Client: The target is an N-acetyltransferase domain-containing protein, with this sequence: MKLVAIPIEELDKVWSLIEKDIKNALAYSGQLTDSDFVYETAKQGKFQVWVIWDKDEKITANKYYGVVVTEIIQRKYGKVCHVYIVTGRQMSKWQHLISEVEKFAKEEGCKMMELIARPGWQKVYNNHGYKRTHVVLEKQIKQEDKDVK

The starting design is a 73-residue minibinder: MKEVVEKARKILKMPGAENYGSMNKFYANLKKLKENPEYYDEFLKLIEELKKKFEKTGSIYFESVYYFFFNFN

A model of the two together, with the target as the first chain:
């Protein structure tokens, strides 16, 4: 399996392939966003889209396994590579490809990798030197009826 | 179109061009050539140069461009 960086100009060709997985990843937490936001932000070059793909599949030339979405965030003392989405199928077969995303982050001058992940991924990230420093806690705020968005 | 060819070839030859930004610039120029039948021979030459580059360097970015043209179609 290989990690393929999607050229911004060809994002449209892969979007129908990856959108369902992006929607599913976004539905896991109340991030108040959707797949359209991910698409537009990637078209602007602010998100990087990566696809996990197996070229050697005899039956199909294009076998899609998953998608990774990253963002380079400038903070006061340095850049952070934020892994916004990691989702797909057979993830145990390609989870090691996170090292290629780390190489990208180094090339971009990032000082840190950062990700928000489901608890089941913690052991995988620990094997790659990640430490859990925080948890995300969510609570809905009840609004009056006229504040519909 | 001659400027597009020179830009694409310059990116392939430039030291340190194995990065995400250069990948996108190279792809944009290569796509313009693909869309112009009069430059098909230059497009094919650039594809061969691209293949040699990623085979020699192991660049994920130039390999991704090659894979996209021949496997995503």
């Amino acid at each position: 399996m290989k990690l393929v960086a999607i050229p911004i100009e060809e994002l449209d060709k892969v979007w129908s392939l990856i959108e369902k997985d992006i929607k599913n990843a976004l539905a896991y937490s109340g991030q108040l966003t959707d797949s359209d936001f991910v698409y537009e932000t990637a078209k602007q070059g602010k998100f990087q889209v990566w696809v996990i793909w197996d070229k050697d599949e005899k039956i199909t030339a294009n076998k899609y396994y998953g998608v990774v979405v990253t963002e380079i965030i400038q903070r006061k003392y340095g850049k952070v590579c934020h892994v916004y989405i990691v989702t797909g199928r057979q993830m145990s077969k390609w989870q090691h490809l996170i090292s290629e995303v780390e190489k990208f982050a180094k090339e971009e001058g990032c000082k840190m990798m950062e990700l928000i992940a489901r608890p089941g991924w913690q052991k995988v990230y620990n094997n790659h030197g990640y430490k859990r420093t925080h948890v995300v806690l969510e609570k809905q705020i009840k609004q009056e009826d006229k504040d519909v968005k | 179109m001659k400027e597009v060819v020179e830009k694409a070839r310059k990116i392939l030859k430039m030291p340190g061009a194995e990065n995400y930004g250069s990948m996108n610039k190279f792809y944009a120029n290569l796509k313009k050539l693909k869309e112009n039948p009069e430059y098909y021979d230059e497009f094919l030459k650039l594809i061969e140069e691209l293949k040699k580059k990623f085979e020699k360097t192991g660049s994920i970015y130039f390999e991704s461009v090659y894979y996209f043209f021949f496997n995503f179609n």

Where does it sit?

Consultant: Its second and fourth helices lie against the target's N-terminal stretch, from Lys2 to Val14, and reach the target's Trp53 and the helix carrying Glu100, Phe104 and Glu107. All structures and outcomes here are computed predictions, not assay measurements.

Client: What does N71V do, late in the fourth helix?

Consultant: Predicted binding is essentially unchanged. Asn71 makes a backbone hydrogen bond to target Asn62, while valine has no lasting contact, so that bond seems dispensable. The starting design remains the current lead.

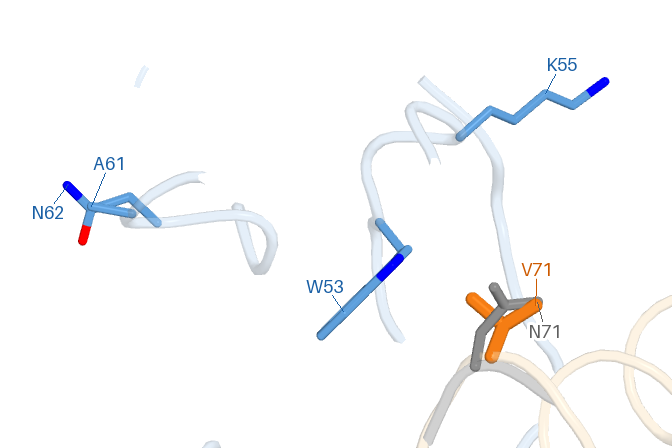
N71V beside target Trp53, Lys55 and Asn62, with the old side chain gray, the new one orange and target residues blue. Here and below, any dashes link polar atoms that lie close in one sampled model; the text goes by what most predictions agree on, which may be fewer bonds.

Client: And S64I with N71D, in the same helix?

Consultant: The pair is predicted to diminish binding, and the variant cannot be placed reliably. Ser64 nestles against target Val4 and Ala5 and hydrogen-bonds to the Ala5 backbone. Isoleucine is bulkier and has no hydroxyl, a plausible cause, though neither mutation is isolated.

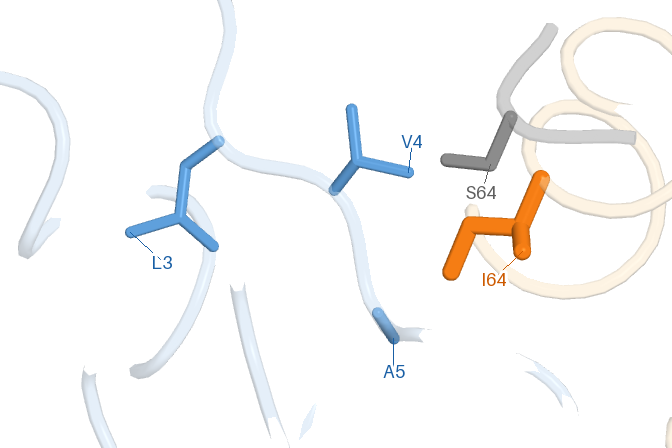
S64I beside target Leu3, Val4 and Ala5.

Client: How about Y20K with Y61H?

Consultant: Predicted binding is far weaker, with no dependable pose. Tyr20 rests on target Gln48 and Phe104; Tyr61 also meets Phe104 and hydrogen-bonds to target Glu107. Replacing both tyrosines may strip that hydrophobic ring of its cover.

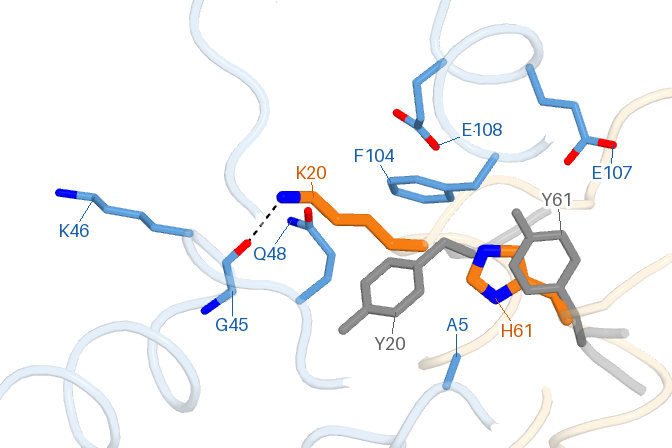
Y20K and Y61H near target Gln48, Phe104 and Glu107.

Client: What about Y27M, in the second helix?

Consultant: It is expected to make little difference. Methionine keeps the tyrosine's packing against target Pro7, Glu9 and Glu10 but loses the hydrogen bond to Glu10, suggesting that filling the space matters more.

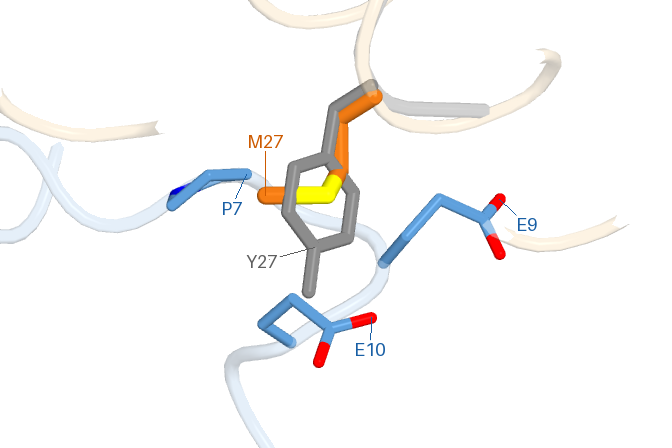
Y27M against target Pro7, Glu9 and Glu10.

Client: And K31V with N71D?

Consultant: Predicted binding holds about level. Lys31 gives up salt bridges to target Glu9 and Glu10, Asn71 gives up its bond to Asn62, and neither replacement makes steady contact. Since N71D is tolerated here, S64I looks the likelier cause of the earlier decline.

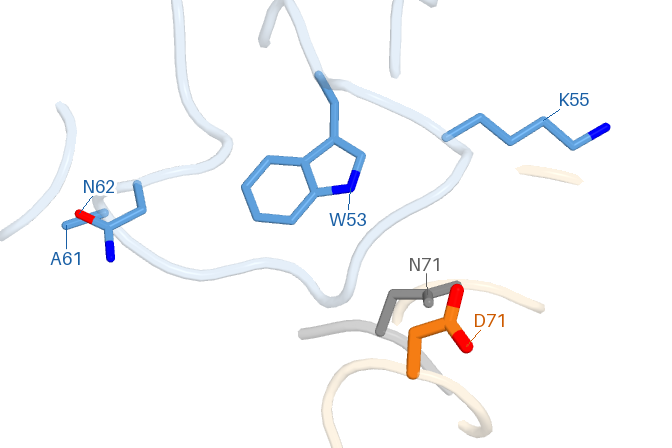
N71D near target Trp53, Lys55 and Asn62.

Client: What happens with N73I, at the C-terminus?

Consultant: It is predicted to destabilize the complex severely, leaving the pose uncertain. Asn73 only grazes target Lys13, so the contacts do not explain this.

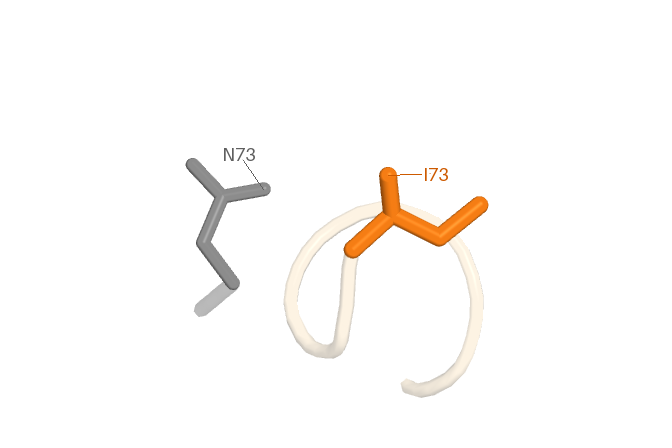
N73I overlaid on the earlier design's pose, with no target residue close enough to draw.

Client: How does A28I with S64Y fare?

Consultant: This variant is expected to be a weaker binder, and its placement is unclear. Ala28 merely brushes target Glu9, while Ser64 sits against the target's first strand. Both grow larger, so blame is uncertain, but crowding at position 64 would fit S64I too.

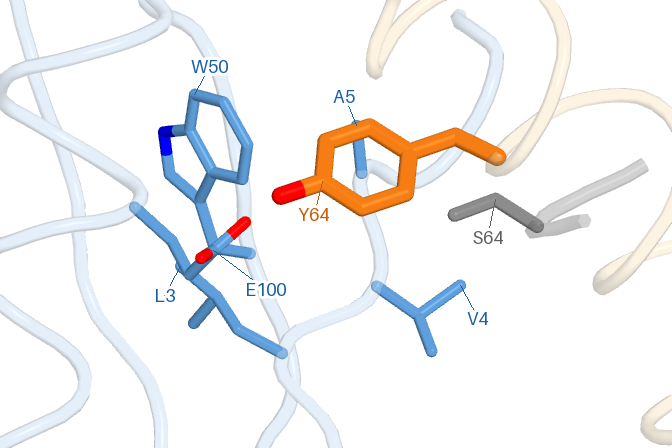
S64Y near target Val4, Ala5, Trp50 and Glu100.

Client: And F68M with N71Y?

Consultant: Together they are predicted to boost binding, and this becomes the current lead. Like phenylalanine, Met68 touches target Ile6, Pro7 and Glu10, but it trades Lys13 and Val14 for Val4. Tyr71 lies against target Trp53 in place of the bond to Asn62. A flexible chain and an added aromatic ring may suit this hydrophobic patch, though their contributions cannot be separated.

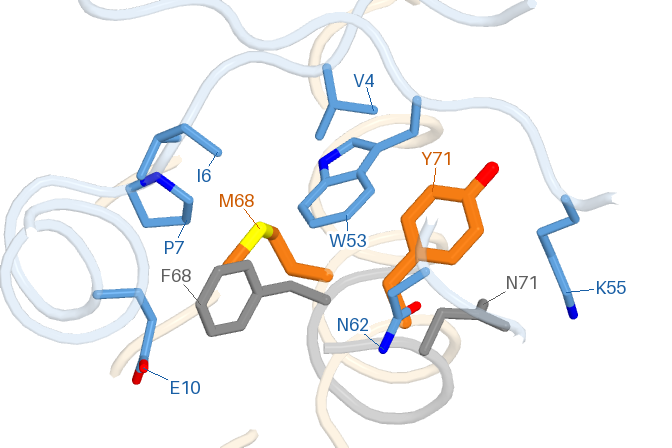
F68M and N71Y with target Val4, Ile6, Pro7, Glu10 and Trp53.

Client: What about K31E with E63D?

Consultant: They are expected to hurt badly, and no trustworthy pose emerges. Lys31 pairs with target Glu9 and Glu10, and Glu63 with target Lys2. Because valine is tolerated at 31, repulsion from the new glutamate is a better guess than lost salt bridges, but the shorter Asp63 may contribute.

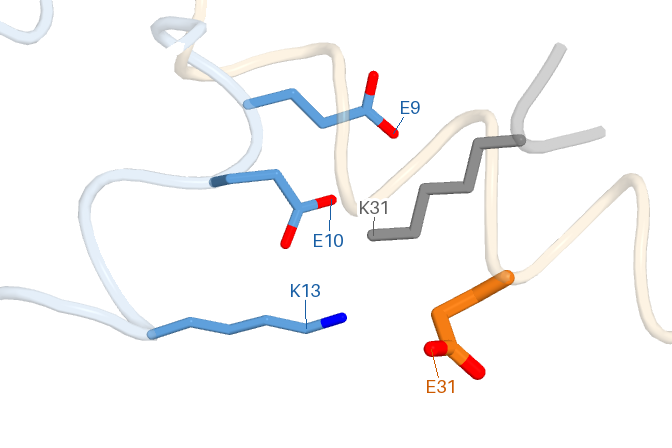
K31E overlaid on the earlier design's pose, near target Glu9, Glu10 and Lys13.

Client: What does M23F do, in the second helix?

Consultant: Predicted binding is stronger, making this the current lead. Methionine touches target Ala5 and Pro7; phenylalanine keeps both and adds Ile6, probably because its flat ring covers this nonpolar stretch more fully. Nearby, binder Tyr20 gains a hydrogen bond to the Ile6 backbone.

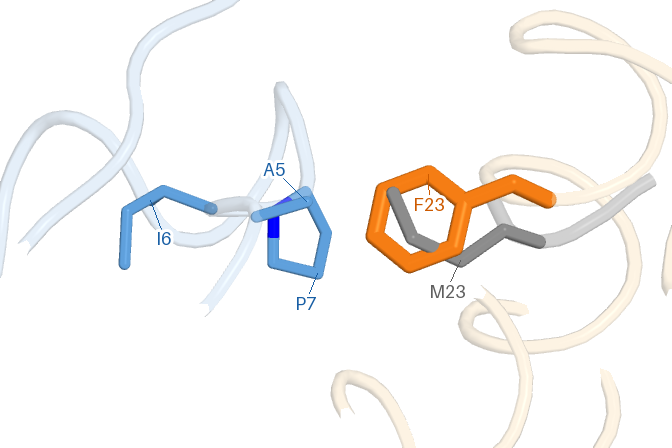
M23F against target Ala5, Ile6 and Pro7.

Client: And Y20N?

Consultant: It is predicted to diminish binding. Tyr20 lies against target Ile8, Gly45 and Gln48. Asparagine keeps Gln48 and bonds to the Gly45 backbone, but loses Ile8 and the bond to Ile6. In this design, the smaller side chain apparently cannot make up the difference.

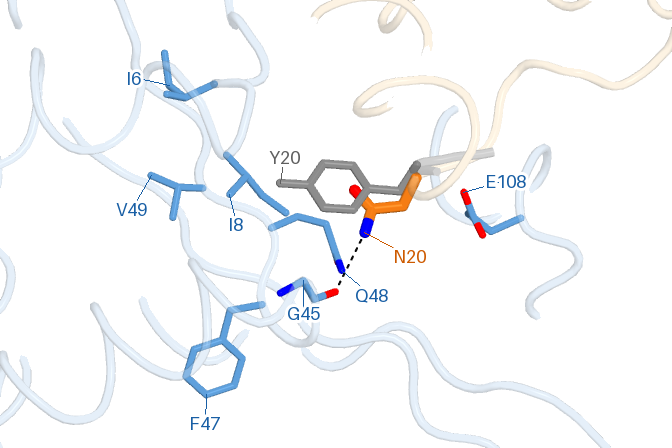
Y20N among target Ile6, Ile8, Gly45 and Gln48.

Client: What about the longer amide, Y20Q?

Consultant: Predicted binding is weaker here too. Glutamine hydrogen-bonds to target Gln48 and the Gly45 backbone, yet also misses Ile6 and Ile8. Extra polar bonds do not seem to replace the tyrosine's reach.

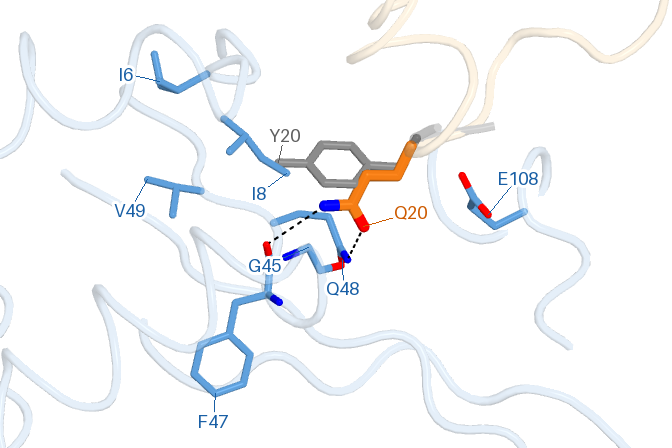
Y20Q among target Ile6, Ile8, Gly45 and Gln48.

Client: How about E18I, in a loop, with I60K, in the fourth helix?

Consultant: The pair is predicted to stabilize the complex and becomes the current lead. Position 18 only skims target Glu107 either way. Lys60 keeps isoleucine's packing on target Trp50, Glu100 and Phe104, and adds Lys103, a salt bridge to Glu100 and a backbone hydrogen bond to Glu107. Lysine's hydrocarbon stem and charged tip suit such a mixed surface, although removing Glu18's charge near Glu107 could also help.

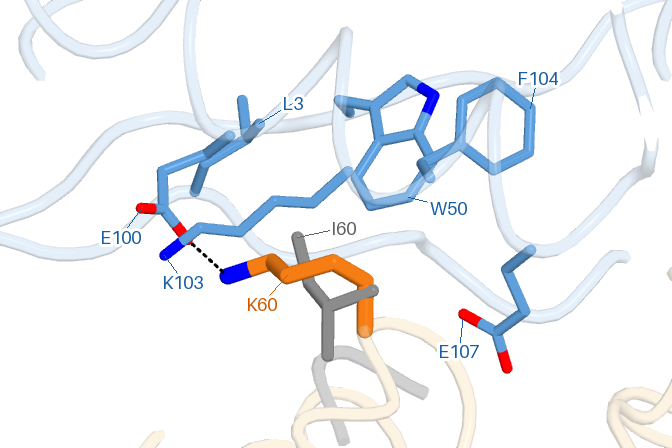
I60K with target Trp50, Glu100, Lys103, Phe104 and Glu107.

Client: And Y20N on this design, with N36S?

Consultant: Predicted binding barely moves. Position 36 has no lasting target contact in either form. Asn20 bonds to the target's Gly45 backbone instead of Phe47's and loses the tyrosine's packing. Perhaps the new contacts around Lys60 make the ring less necessary.

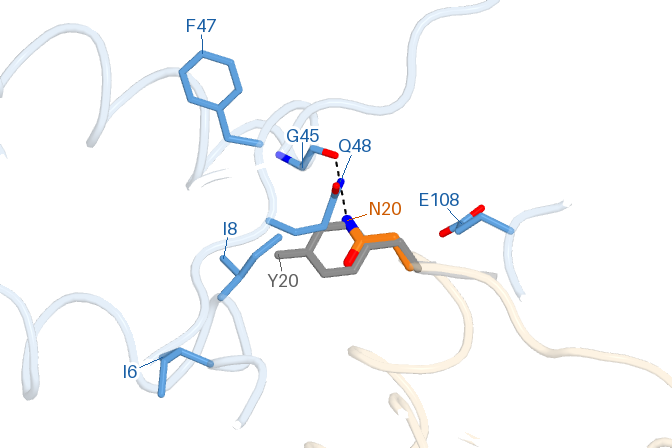
Y20N near target Ile8, Gly45, Phe47 and Gln48.

Client: What about A28P with M68F?

Consultant: This is expected to be a much weaker binder. Pro28 presses on target Glu9, which alanine scarcely reaches, but proline tends to distort helices. Phe68 gains target Ile6 while losing Val4 and Trp53, and binder Tyr71 loses a backbone bond to target Asn62. Either mutation could be responsible.

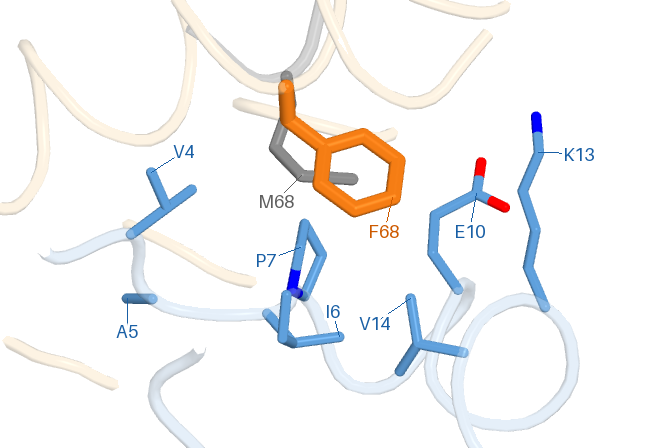
M68F near target Val4, Ile6, Pro7 and Glu10.

Client: And Y20N with K32R?

Consultant: The predicted effect is negligible. Neither lysine nor arginine at 32 engages the target steadily. Asn20 loses target Ile8 but keeps Gln48 and bonds to the Gly45 backbone, again suggesting that the tyrosine's value depends on the rest of the interface.

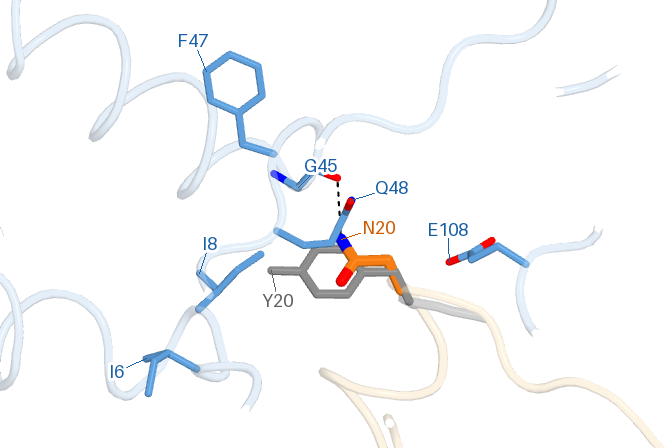
Y20N beside target Ile8, Gly45 and Gln48.

Client: How do the loop mutations I18L and S59D fare?

Consultant: They are expected to hurt. Ser59 hydrogen-bonds to target Glu107, whereas aspartate puts a negative charge beside it, and binder Lys60 and Tyr61 both lose contacts with that helix. Repulsion is the likely reason, though Leu18 also loses a faint touch on Glu107.

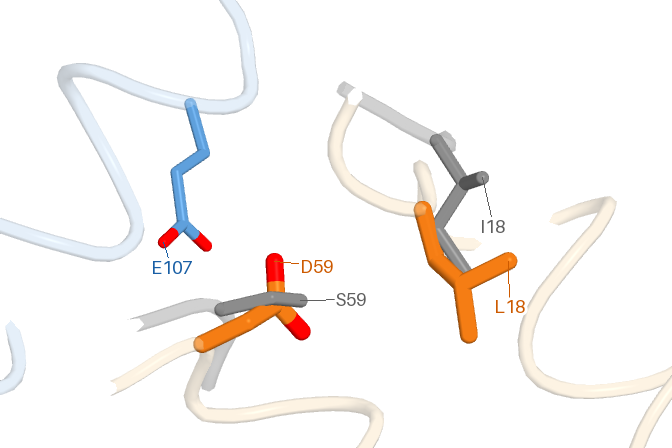
S59D and I18L near target Glu107.

Client: And N24Y with Y61K?

Consultant: Predicted binding is drastically weaker, and the pose is unresolved. Asn24 hydrogen-bonds to the target's Ile8 backbone, where tyrosine may be too large. Tyr61 lies across target Phe104, Glu107 and Glu108 and hydrogen-bonds to the latter, a fit lysine may not reproduce. Either loss could matter.

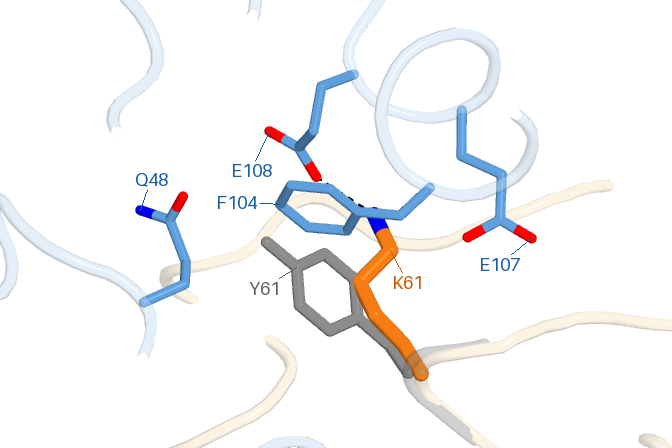
Y61K near target Gln48, Phe104, Glu107 and Glu108.

Client: Which design comes out best?

Consultant: The one carrying E18I, M23F, I60K, F68M and N71Y. It has a confidently modelled interface and far stronger predicted binding than the start. Its sequence is: MKEVVEKARKILKMPGAINYGSFNKFYANLKKLKENPEYYDEFLKLIEELKKKFEKTGSKYFESVYYMFFYFN

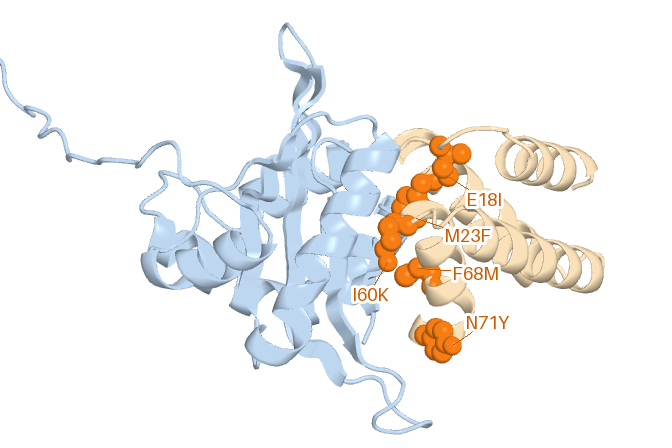
The final complex, with the target pale blue, the binder pale orange and side chains that differ from the start as orange spheres.

Client: So what does this target want from a binder?

Consultant: The predictions favor hydrophobic cover of its N-terminal stretch and Trp53: binder Phe23 over target Ala5 to Pro7, the only gain traced to a single mutation, then Met68 and Tyr71, with Phe72 alongside. At the target's Glu100 to Glu108 helix, they favor Lys60 for packing and charge pairing, Ser59 for hydrogen bonding and aromatic Tyr61. Small polar Ser64 and Asn24, which bond to the target's backbone, are worth keeping, although these positions, like 61, change only alongside others.

Binder position 27 accepts tyrosine or methionine, and 31 can do without its charge. Tyrosine is the safest choice at 20, though the final design tolerates asparagine in paired mutations. The predictions argue against isoleucine at 73 and, less directly, against bulk at 64, proline at 28, and acidic side chains at 31 or 59, where they face the target's glutamates.